Scientist: The target is ribosomal protein L7/L12 from Cyanophyceae: MSKFQIRVISIGSKEAPCVKAIRLVTNLGAFDSALVSVYLRDHAPCVLVAGVSGEVAEHAANLLREAGAEVVVEASSIEAPIVLRPQADQRYRWHWFSGPTSI

The starting minibinder is: MSERERRRRKIIEALEAAFAADVSRVDRSGLSRREKIEVLLALVDFYFDYAEERAERTDDEDEQEAYRQMAEDLREMRERLRRMREELQ

The two are predicted to dock like this:
């Protein structure tokens, strides 16, 4: 079954919409979403979500675009859903979703 | 105080506690000073927007004033953080 990923080309300049969109897309809390938003601002282009269906990817991309982000939905070799998540040591690593999502 | 008023006050207090916890996490983090300021700005802006939206939607005068006070405190914090960011340059 085809899997997709969302690559963030640029994150929007408005902090609140970006944090909110990241929370909806990744299911992270406000703190982690704020960290991811800062990371994306510094390091885009970067993959935020991978291993999801085309429907999930397009919905998530639309949420991010509504917040002002420029994103690309593309095919992915990652087969299980994962999101970018900050670690305690300020590194960013993939984190598996705990379950299926229909965002 | 009515049951509705008591519940509404608990929600506002929980939001304030959530923000304070997030700020404490930034303080304890190993982030650089620049990164801490940027994360705090993102958090403050997120909570400011939420408080403003809640103040507009509520019809209870005491609740409205509480959200407006929260938004004002966050606005002042945002301004202070922006000045700190400028000083880093």
């Amino acid at each position: 079954m085809s899997k997709f990923q969302i690559r963030v080309i640029s994150i929007g300049s408005k902090e609140a919409p970006c944090v909110k969109a990241i929370r909806l897309v990744t299911n992270l809390g406000a703190f982690d979403s704020a960290l991811v938003s800062v990371y994306l601002r510094d390091h885009a282009p970067c993959v935020l979500v991978a291993g999801v269906s085309g429907e999930v990817a397009e919905h998530a991309a639309n949420l991010l675009r509504e917040a002002g982000a420029e994103v690309v939905v593309e095919a992915s070799s990652i087969e299980a859903p994962i999101v970018l998540r900050p670690q305690a040591d300020q590194r960013y690593r993939w984190h598996w979703f705990s379950g299926p999502t229909s965002i | 105080m009515s049951e509705r008023e008591r519940r509404r006050r608990k929600i506002i207090e929980a939001l304030e506690a959530a923000f304070a916890a997030d700020v404490s996490r930034v303080d304890r983090s190993g982030l650089s000073r620049r990164e801490k300021i940027e994360v705090l700005l993102a958090l403050v802006d997120f909570y400011f927007d939420y408080a403003e939206e809640r103040a507009e939607r509520t019809d209870d005068e005491d609740e409205q004033e509480a959200y407006r006070q929260m938004a004002e405190d966050l606005r002042e914090m945002r301004e202070r953080l922006r000045r700190m960011r400028e000083e880093l340059q």

Colleague: Every structure and outcome here comes from computational prediction, with nothing measured in an assay.

Scientist: The first step is V26A+R54N. The binder's Val26, in helix 1, packs on the target's Phe31, while its Arg54, in helix 2, has no lasting contact. I claim the variant is a better binder. Agree or disagree?

Colleague: Agree, it is predicted to bind better and becomes the parent, the design we build on. Ala26 still touches Phe31, and the binder's Val39 now does too. The smaller side chain may let the ring settle closer, though either substitution could be responsible.

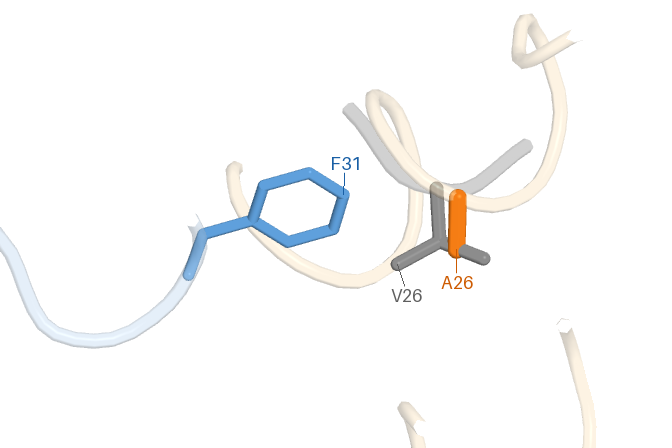
V26A beside the target's Phe31, with the old side chain gray, the new one orange and target residues blue. Here and below, any dashes link polar atoms that lie close in one sampled model; a bond that most other predictions lack is treated as absent in the text.

Scientist: What's the verdict on L31P+L41A? The binder's Leu31, in a loop, rests against the target's Leu35, and its Leu41, in helix 2, grazes the target's Glu15.

Colleague: Unfavorable: weaker predicted binding, with no reliable placement on the target. Proline may distort the loop and spoil a hydrophobic contact, but its effect can't be separated from L41A's.

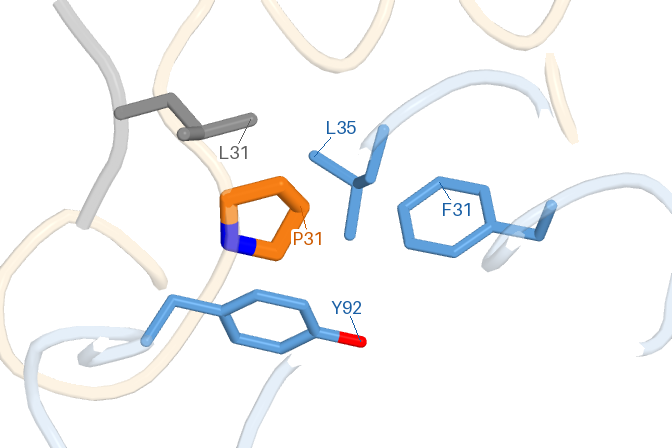
L31P laid onto the parent's pose, near the target's Phe31, Leu35 and Tyr92.

Scientist: The binder's Asp22, in helix 1, lies against the target's Phe31. Will D22V let it engage more strongly?

Colleague: No, far less strongly in the prediction, and the binding pose becomes uncertain. Valine might seem a natural partner for an aromatic ring, but its branched shape may fit poorly, or the aspartate's polarity may matter.

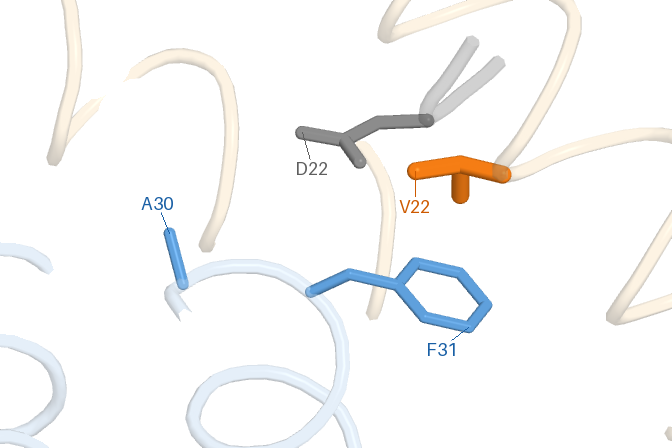
D22V with the target's Ala30 and Phe31.

Scientist: Arg25, on that same binder helix, packs on the target's Phe31 and forms a salt bridge with its Asp32. Suppose I say R25L binds better.

Colleague: I disagree; it is predicted to bind far worse, without a dependable pose. Arginine offers a long stem for the ring and a positive tip for the acid. Leucine is shorter and uncharged, which probably explains the loss.

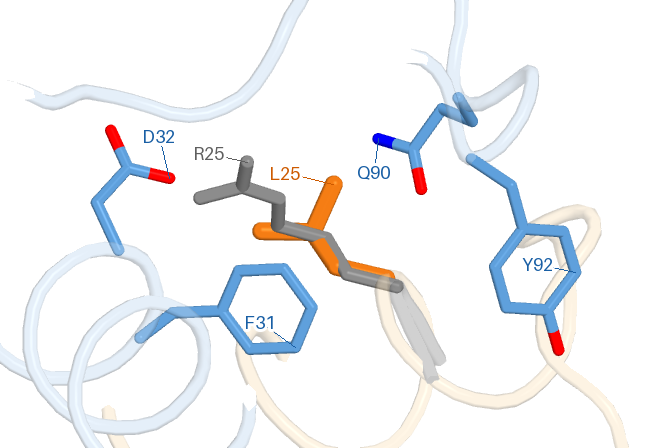
R25L with the target's Phe31, Asp32, Gln90 and Tyr92.

Scientist: How do you judge D45S? The binder's Asp45, in helix 2, touches the target's Glu15 and Ala16, putting like charges close together.

Colleague: Very favorable: much stronger predicted binding, so this is the new parent. Ser45 keeps the Ala16 contact, and Arg85, in the binder's helix 3, gains a salt bridge with Glu15. The binder's Glu38 no longer sits near Glu15 either. Repulsion around that glutamate seems to have given way to attraction.

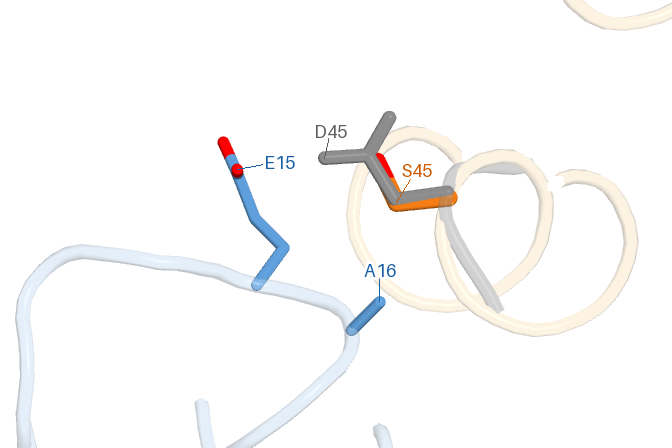
D45S with the target's Glu15 and Ala16.

Scientist: Will R25M+L41A strengthen engagement? The binder's Arg25 holds the target's Phe31 and Asp32, and its Leu41 just brushes the target's Glu15.

Colleague: No, the modelled binding is far weaker. Met25 still meets Phe31 but cannot pair with Asp32, and the binder's Ala26 loses touch with the ring. Ala41 still brushes Glu15. I suspect the missing salt bridge, though L41A may contribute.

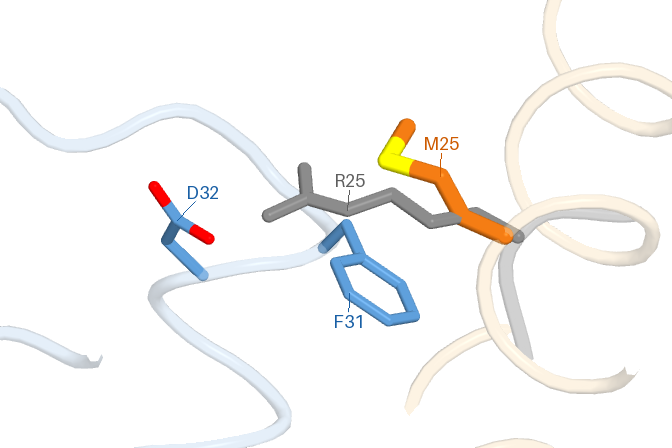
R25M with the target's Phe31 and Asp32.

Scientist: Take R25L+D49L+L81V. Besides Arg25, with its ring contact and salt bridge, this replaces the binder's Asp49, which lies on the target's Ala16, and Leu81, in helix 3, which has no steady partner. I claim it beats the parent.

Colleague: Disagree; it is expected to bind far worse. Leu25 touches Phe31, Leu49 touches Ala16, and the binder's Leu41 now packs on the target's Glu15. The Asp32 salt bridge is absent again, a plausible cause, although the other substitutions aren't tested alone.

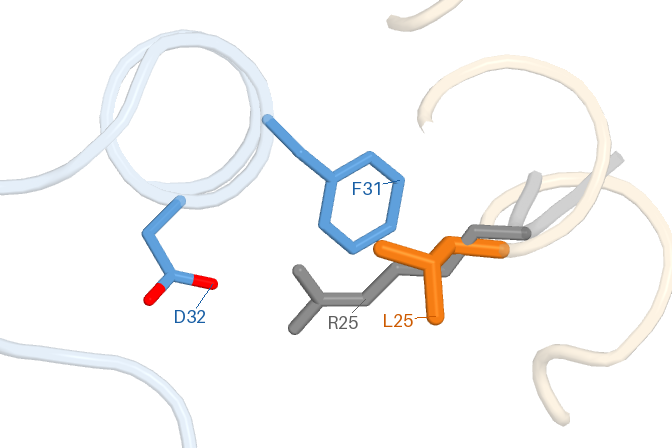
R25L beside the target's Phe31 and Asp32.

Scientist: What's the verdict on L15V+Y50F+R83A? These sit in the binder's helices 1, 2 and 3 respectively, and none makes steady contact with the target.

Colleague: Favorable: stronger predicted binding, and all three enter the parent. The new residues stay off the target too, so the contacts don't explain it. The binder's own packing may change, but no single substitution can take the credit.

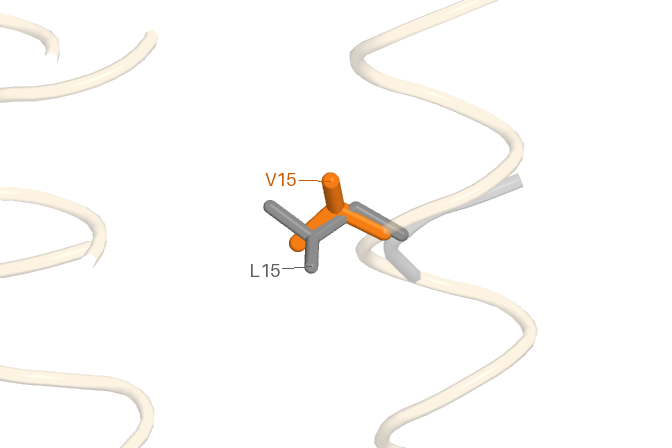
L15V, with no target residue close enough to be drawn.

Scientist: Does E35Q+E38G+S45A engage more strongly? Along the binder's helix 2, Glu35 is near the target's like-charged Asp42, Glu38 packs on the target's Val38, and Ser45 on its Ala16.

Colleague: No, less strongly, as modelled. Gln35 removes a repulsion and Ala45 touches both Glu15 and Ala16 on the target, but Gly38 scarcely reaches Val38. Lost packing and glycine's tendency to loosen helices could outweigh the gains.

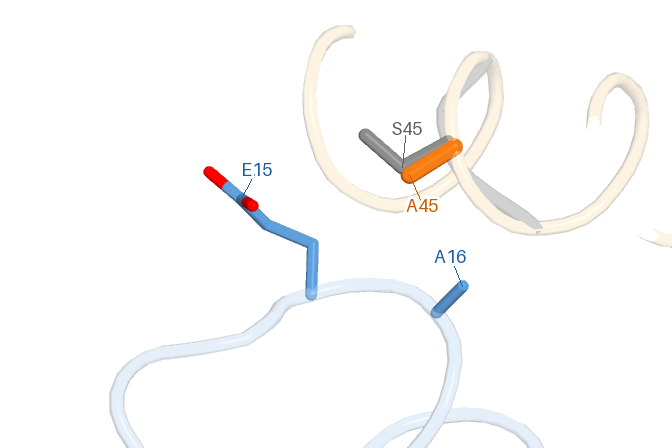
S45A with the target's Glu15 and Ala16.

Scientist: The binder's Leu43, in helix 2, nestles against the target's Ala30, Phe31 and Ala34. My claim is that L43R binds better.

Colleague: Disagree; predicted binding is far worse, and no convincing pose emerges. That patch is nonpolar, so arginine would probably bury a charge with nothing to compensate for it.

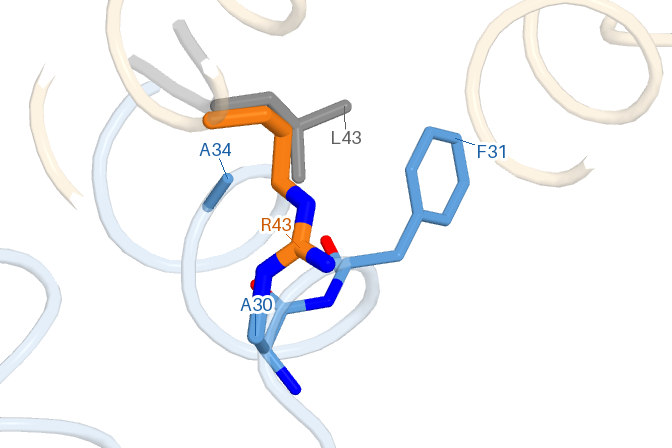
L43R with the target's Ala30, Phe31 and Ala34.

Scientist: And the verdict on R25M alone, replacing the binder arginine that spans the target's Phe31 and Asp32?

Colleague: Unfavorable: weaker predicted binding. Methionine keeps the ring contact and gives up the salt bridge. Together with the leucine variants, this suggests hydrophobic packing is not enough at this position.

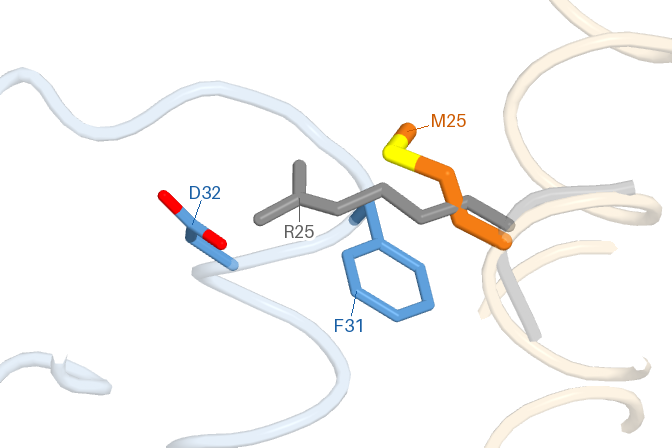
R25M next to the target's Phe31 and Asp32.

Scientist: Will A42I+F46W give a stronger hold? In the binder's helix 2, Ala42 sits on the target's Ala34, and Phe46 lies among its Val19, Lys20, Arg23 and Ala30.

Colleague: No, a far weaker one is predicted. Ile42 adds contacts with the target's Glu15 and Val19, but Trp46 retains only Arg23. The binder's Glu38, Val39 and Asp49 also lose packing contacts. Extra bulk at either position may lever the helix away.

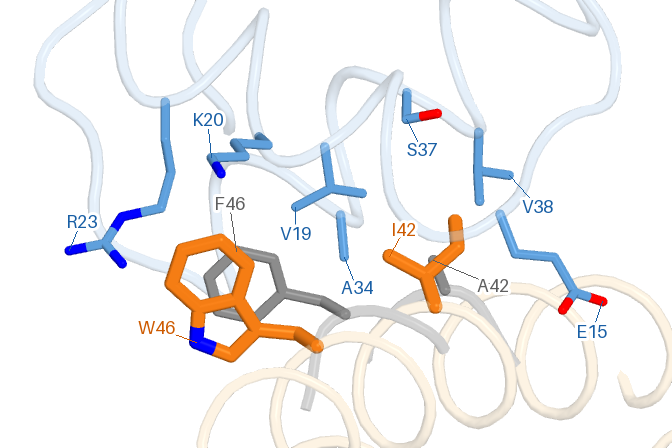
A42I+F46W with target residues including Glu15, Val19, Arg23 and Ala34.

Scientist: In G30S+R34K, the binder's loop residue Gly30 has a backbone hydrogen bond to the target's Gln90, and its Arg34, in helix 2, pairs with the target's Asp42. I say the variant binds better.

Colleague: I disagree; it is computed to bind far worse. Ser30 only skims the target's Asp89 and Gln90, and Lys34 finds no stable partner. The loop may need glycine's flexibility, or lysine may lack arginine's reach and forked tip. Either loss could matter.

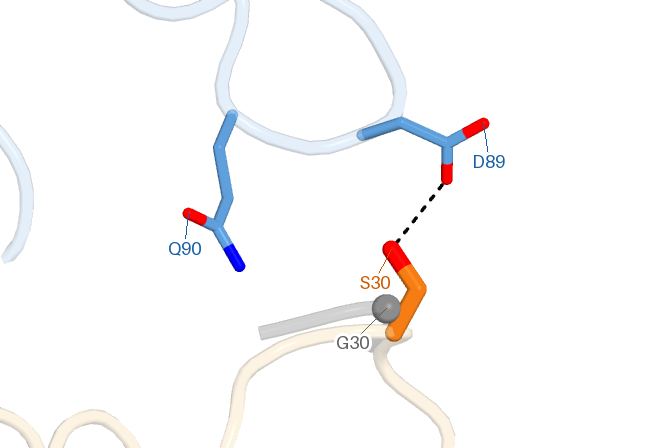
G30S with the target's Asp89 and Gln90.

Scientist: What about D22N, at the binder aspartate that rests on the target's Phe31?

Colleague: Unfavorable: predicted binding weakens, though less than with valine. Asn22 still touches Phe31, and the binder's Glu38 even gains a salt bridge with the target's Arg41, so the contacts don't account for it. Since both replacements are neutral, the negative charge may help, perhaps by positioning the binder's nearby Arg25.

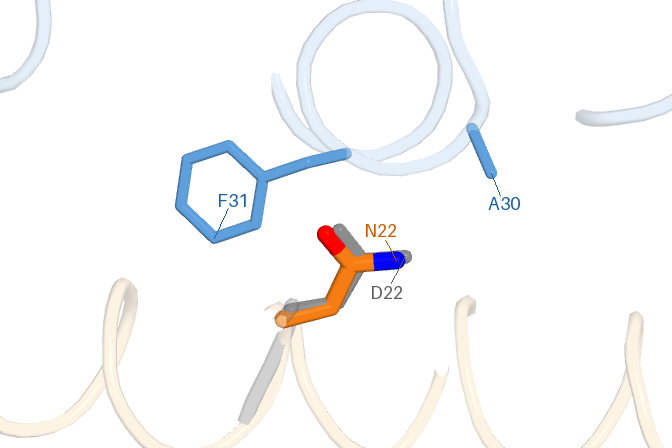
D22N with the target's Ala30 and Phe31.

Scientist: Will E38K+L41Q engage more strongly? The binder's Glu38 packs on the target's Val38, and its Leu41 lightly touches the target's Glu15.

Colleague: No, less strongly, by the prediction. Lys38 keeps Val38 and pairs with the target's Asp42, while Gln41 still grazes Glu15. But the binder's Arg34 loses its salt bridge to Asp42, and its Arg85 loses the one to Glu15, which now hydrogen bonds to the binder's Ser45. The new pairings seem a poor trade for the old.

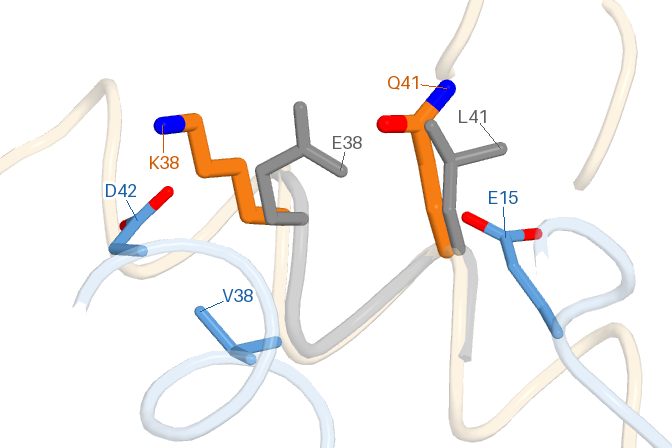
E38K+L41Q with the target's Glu15, Val38 and Asp42.

Scientist: Consider R34Y+V39W+F46L. The binder's Arg34 pairs with the target's Asp42, its Val39 packs on the target's Phe31, Leu35 and Val38, and its Phe46 covers the target patch around Val19 and Arg23. I claim better binding.

Colleague: Disagree; the prediction is far worse, with no trustworthy pose. Tyrosine cannot form the salt bridge, tryptophan may crowd a site that suits valine, and leucine lacks the flat ring. Any of these could be to blame.

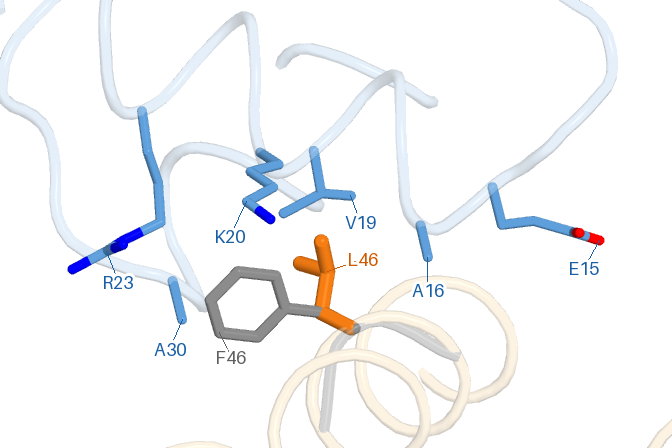
F46L laid onto the parent's pose, near the target's Val19, Lys20, Arg23 and Ala30.

Scientist: What's your verdict on L31V+A42Q+F46M? The binder's Leu31 packs on the target's Leu35 and Gln90, with a backbone hydrogen bond to the latter. Its Ala42 meets the target's Ala34, and its Phe46 the patch around Val19.

Colleague: Very unfavorable: much weaker predicted binding and an unresolved placement. Valine shortens the loop's reach, glutamine brings polar bulk to a close contact, and methionine removes the ring. Their individual effects remain unknown.

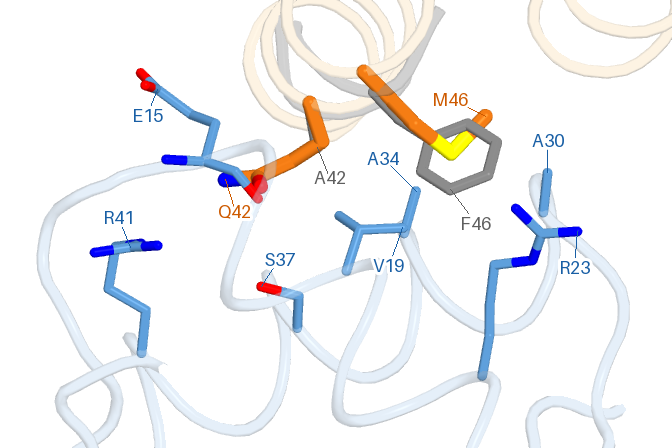
F46M+A42Q with target residues including Val19, Arg23, Ala30 and Ala34.

Scientist: Will F46Y let the binder engage more strongly? Its Phe46 contacts the target's Val19, Lys20, Arg23 and Ala30.

Colleague: No, about as strongly in the prediction, so the parent stays. Tyr46 preserves that packing and adds a hydrogen bond to Arg23. The ring probably does the work, while the new bond may only repay the cost of taking the hydroxyl out of water.

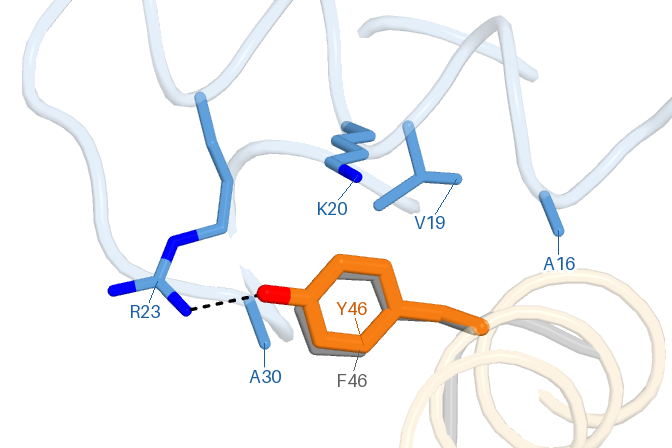
F46Y with the target's Ala16, Val19, Lys20, Arg23 and Ala30.

Scientist: Which design is best overall?

Colleague: The one carrying L15V+V26A+D45S+Y50F+R54N+R83A, predicted to bind far better than the start, with a confidently modelled interface: MSERERRRRKIIEAVEAAFAADVSRADRSGLSRREKIEVLLALVSFYFDFAEENAERTDDEDEQEAYRQMAEDLREMRERLRAMREELQ

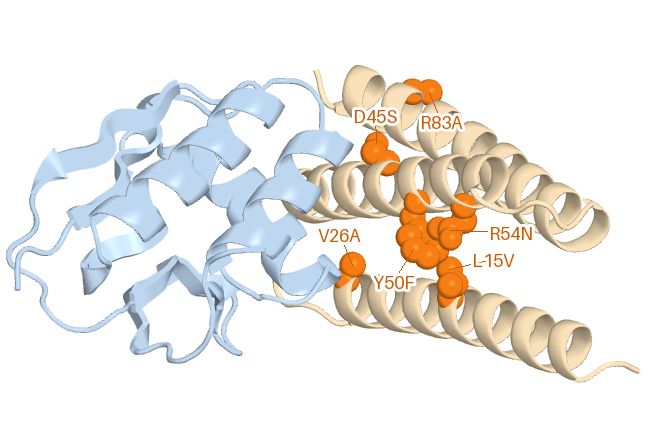
The final complex, with the target pale blue, the binder pale orange and side chains that differ from the start as orange spheres.

Scientist: So what does this target want from a binder?

Colleague: The predictions favor a close nonpolar fit with well-placed charges around it. The target's Phe31 is surrounded by the binder's Asp22, Arg25, Ala26, Val39 and Leu43, with aspartate preferred at 22 and a hydrophobic side chain at 43. Binder position 46 accepts phenylalanine or tyrosine against the target's Val19, Lys20, Arg23 and Ala30. Combined substitutions suggest, less firmly, keeping the binder's Ala42 small and its Gly30 and Leu31 against the target's Gln90.

They also favor positive partners for the target's acids: the binder's Arg25 for Asp32, Arg34 for Asp42 and Arg85 for Glu15, with a small, neutral serine at binder position 45. What they discourage is an acid beside the target's Glu15, a charge on the nonpolar patch, extra bulk along the contact face of helix 2, and giving up an existing salt bridge for packing alone.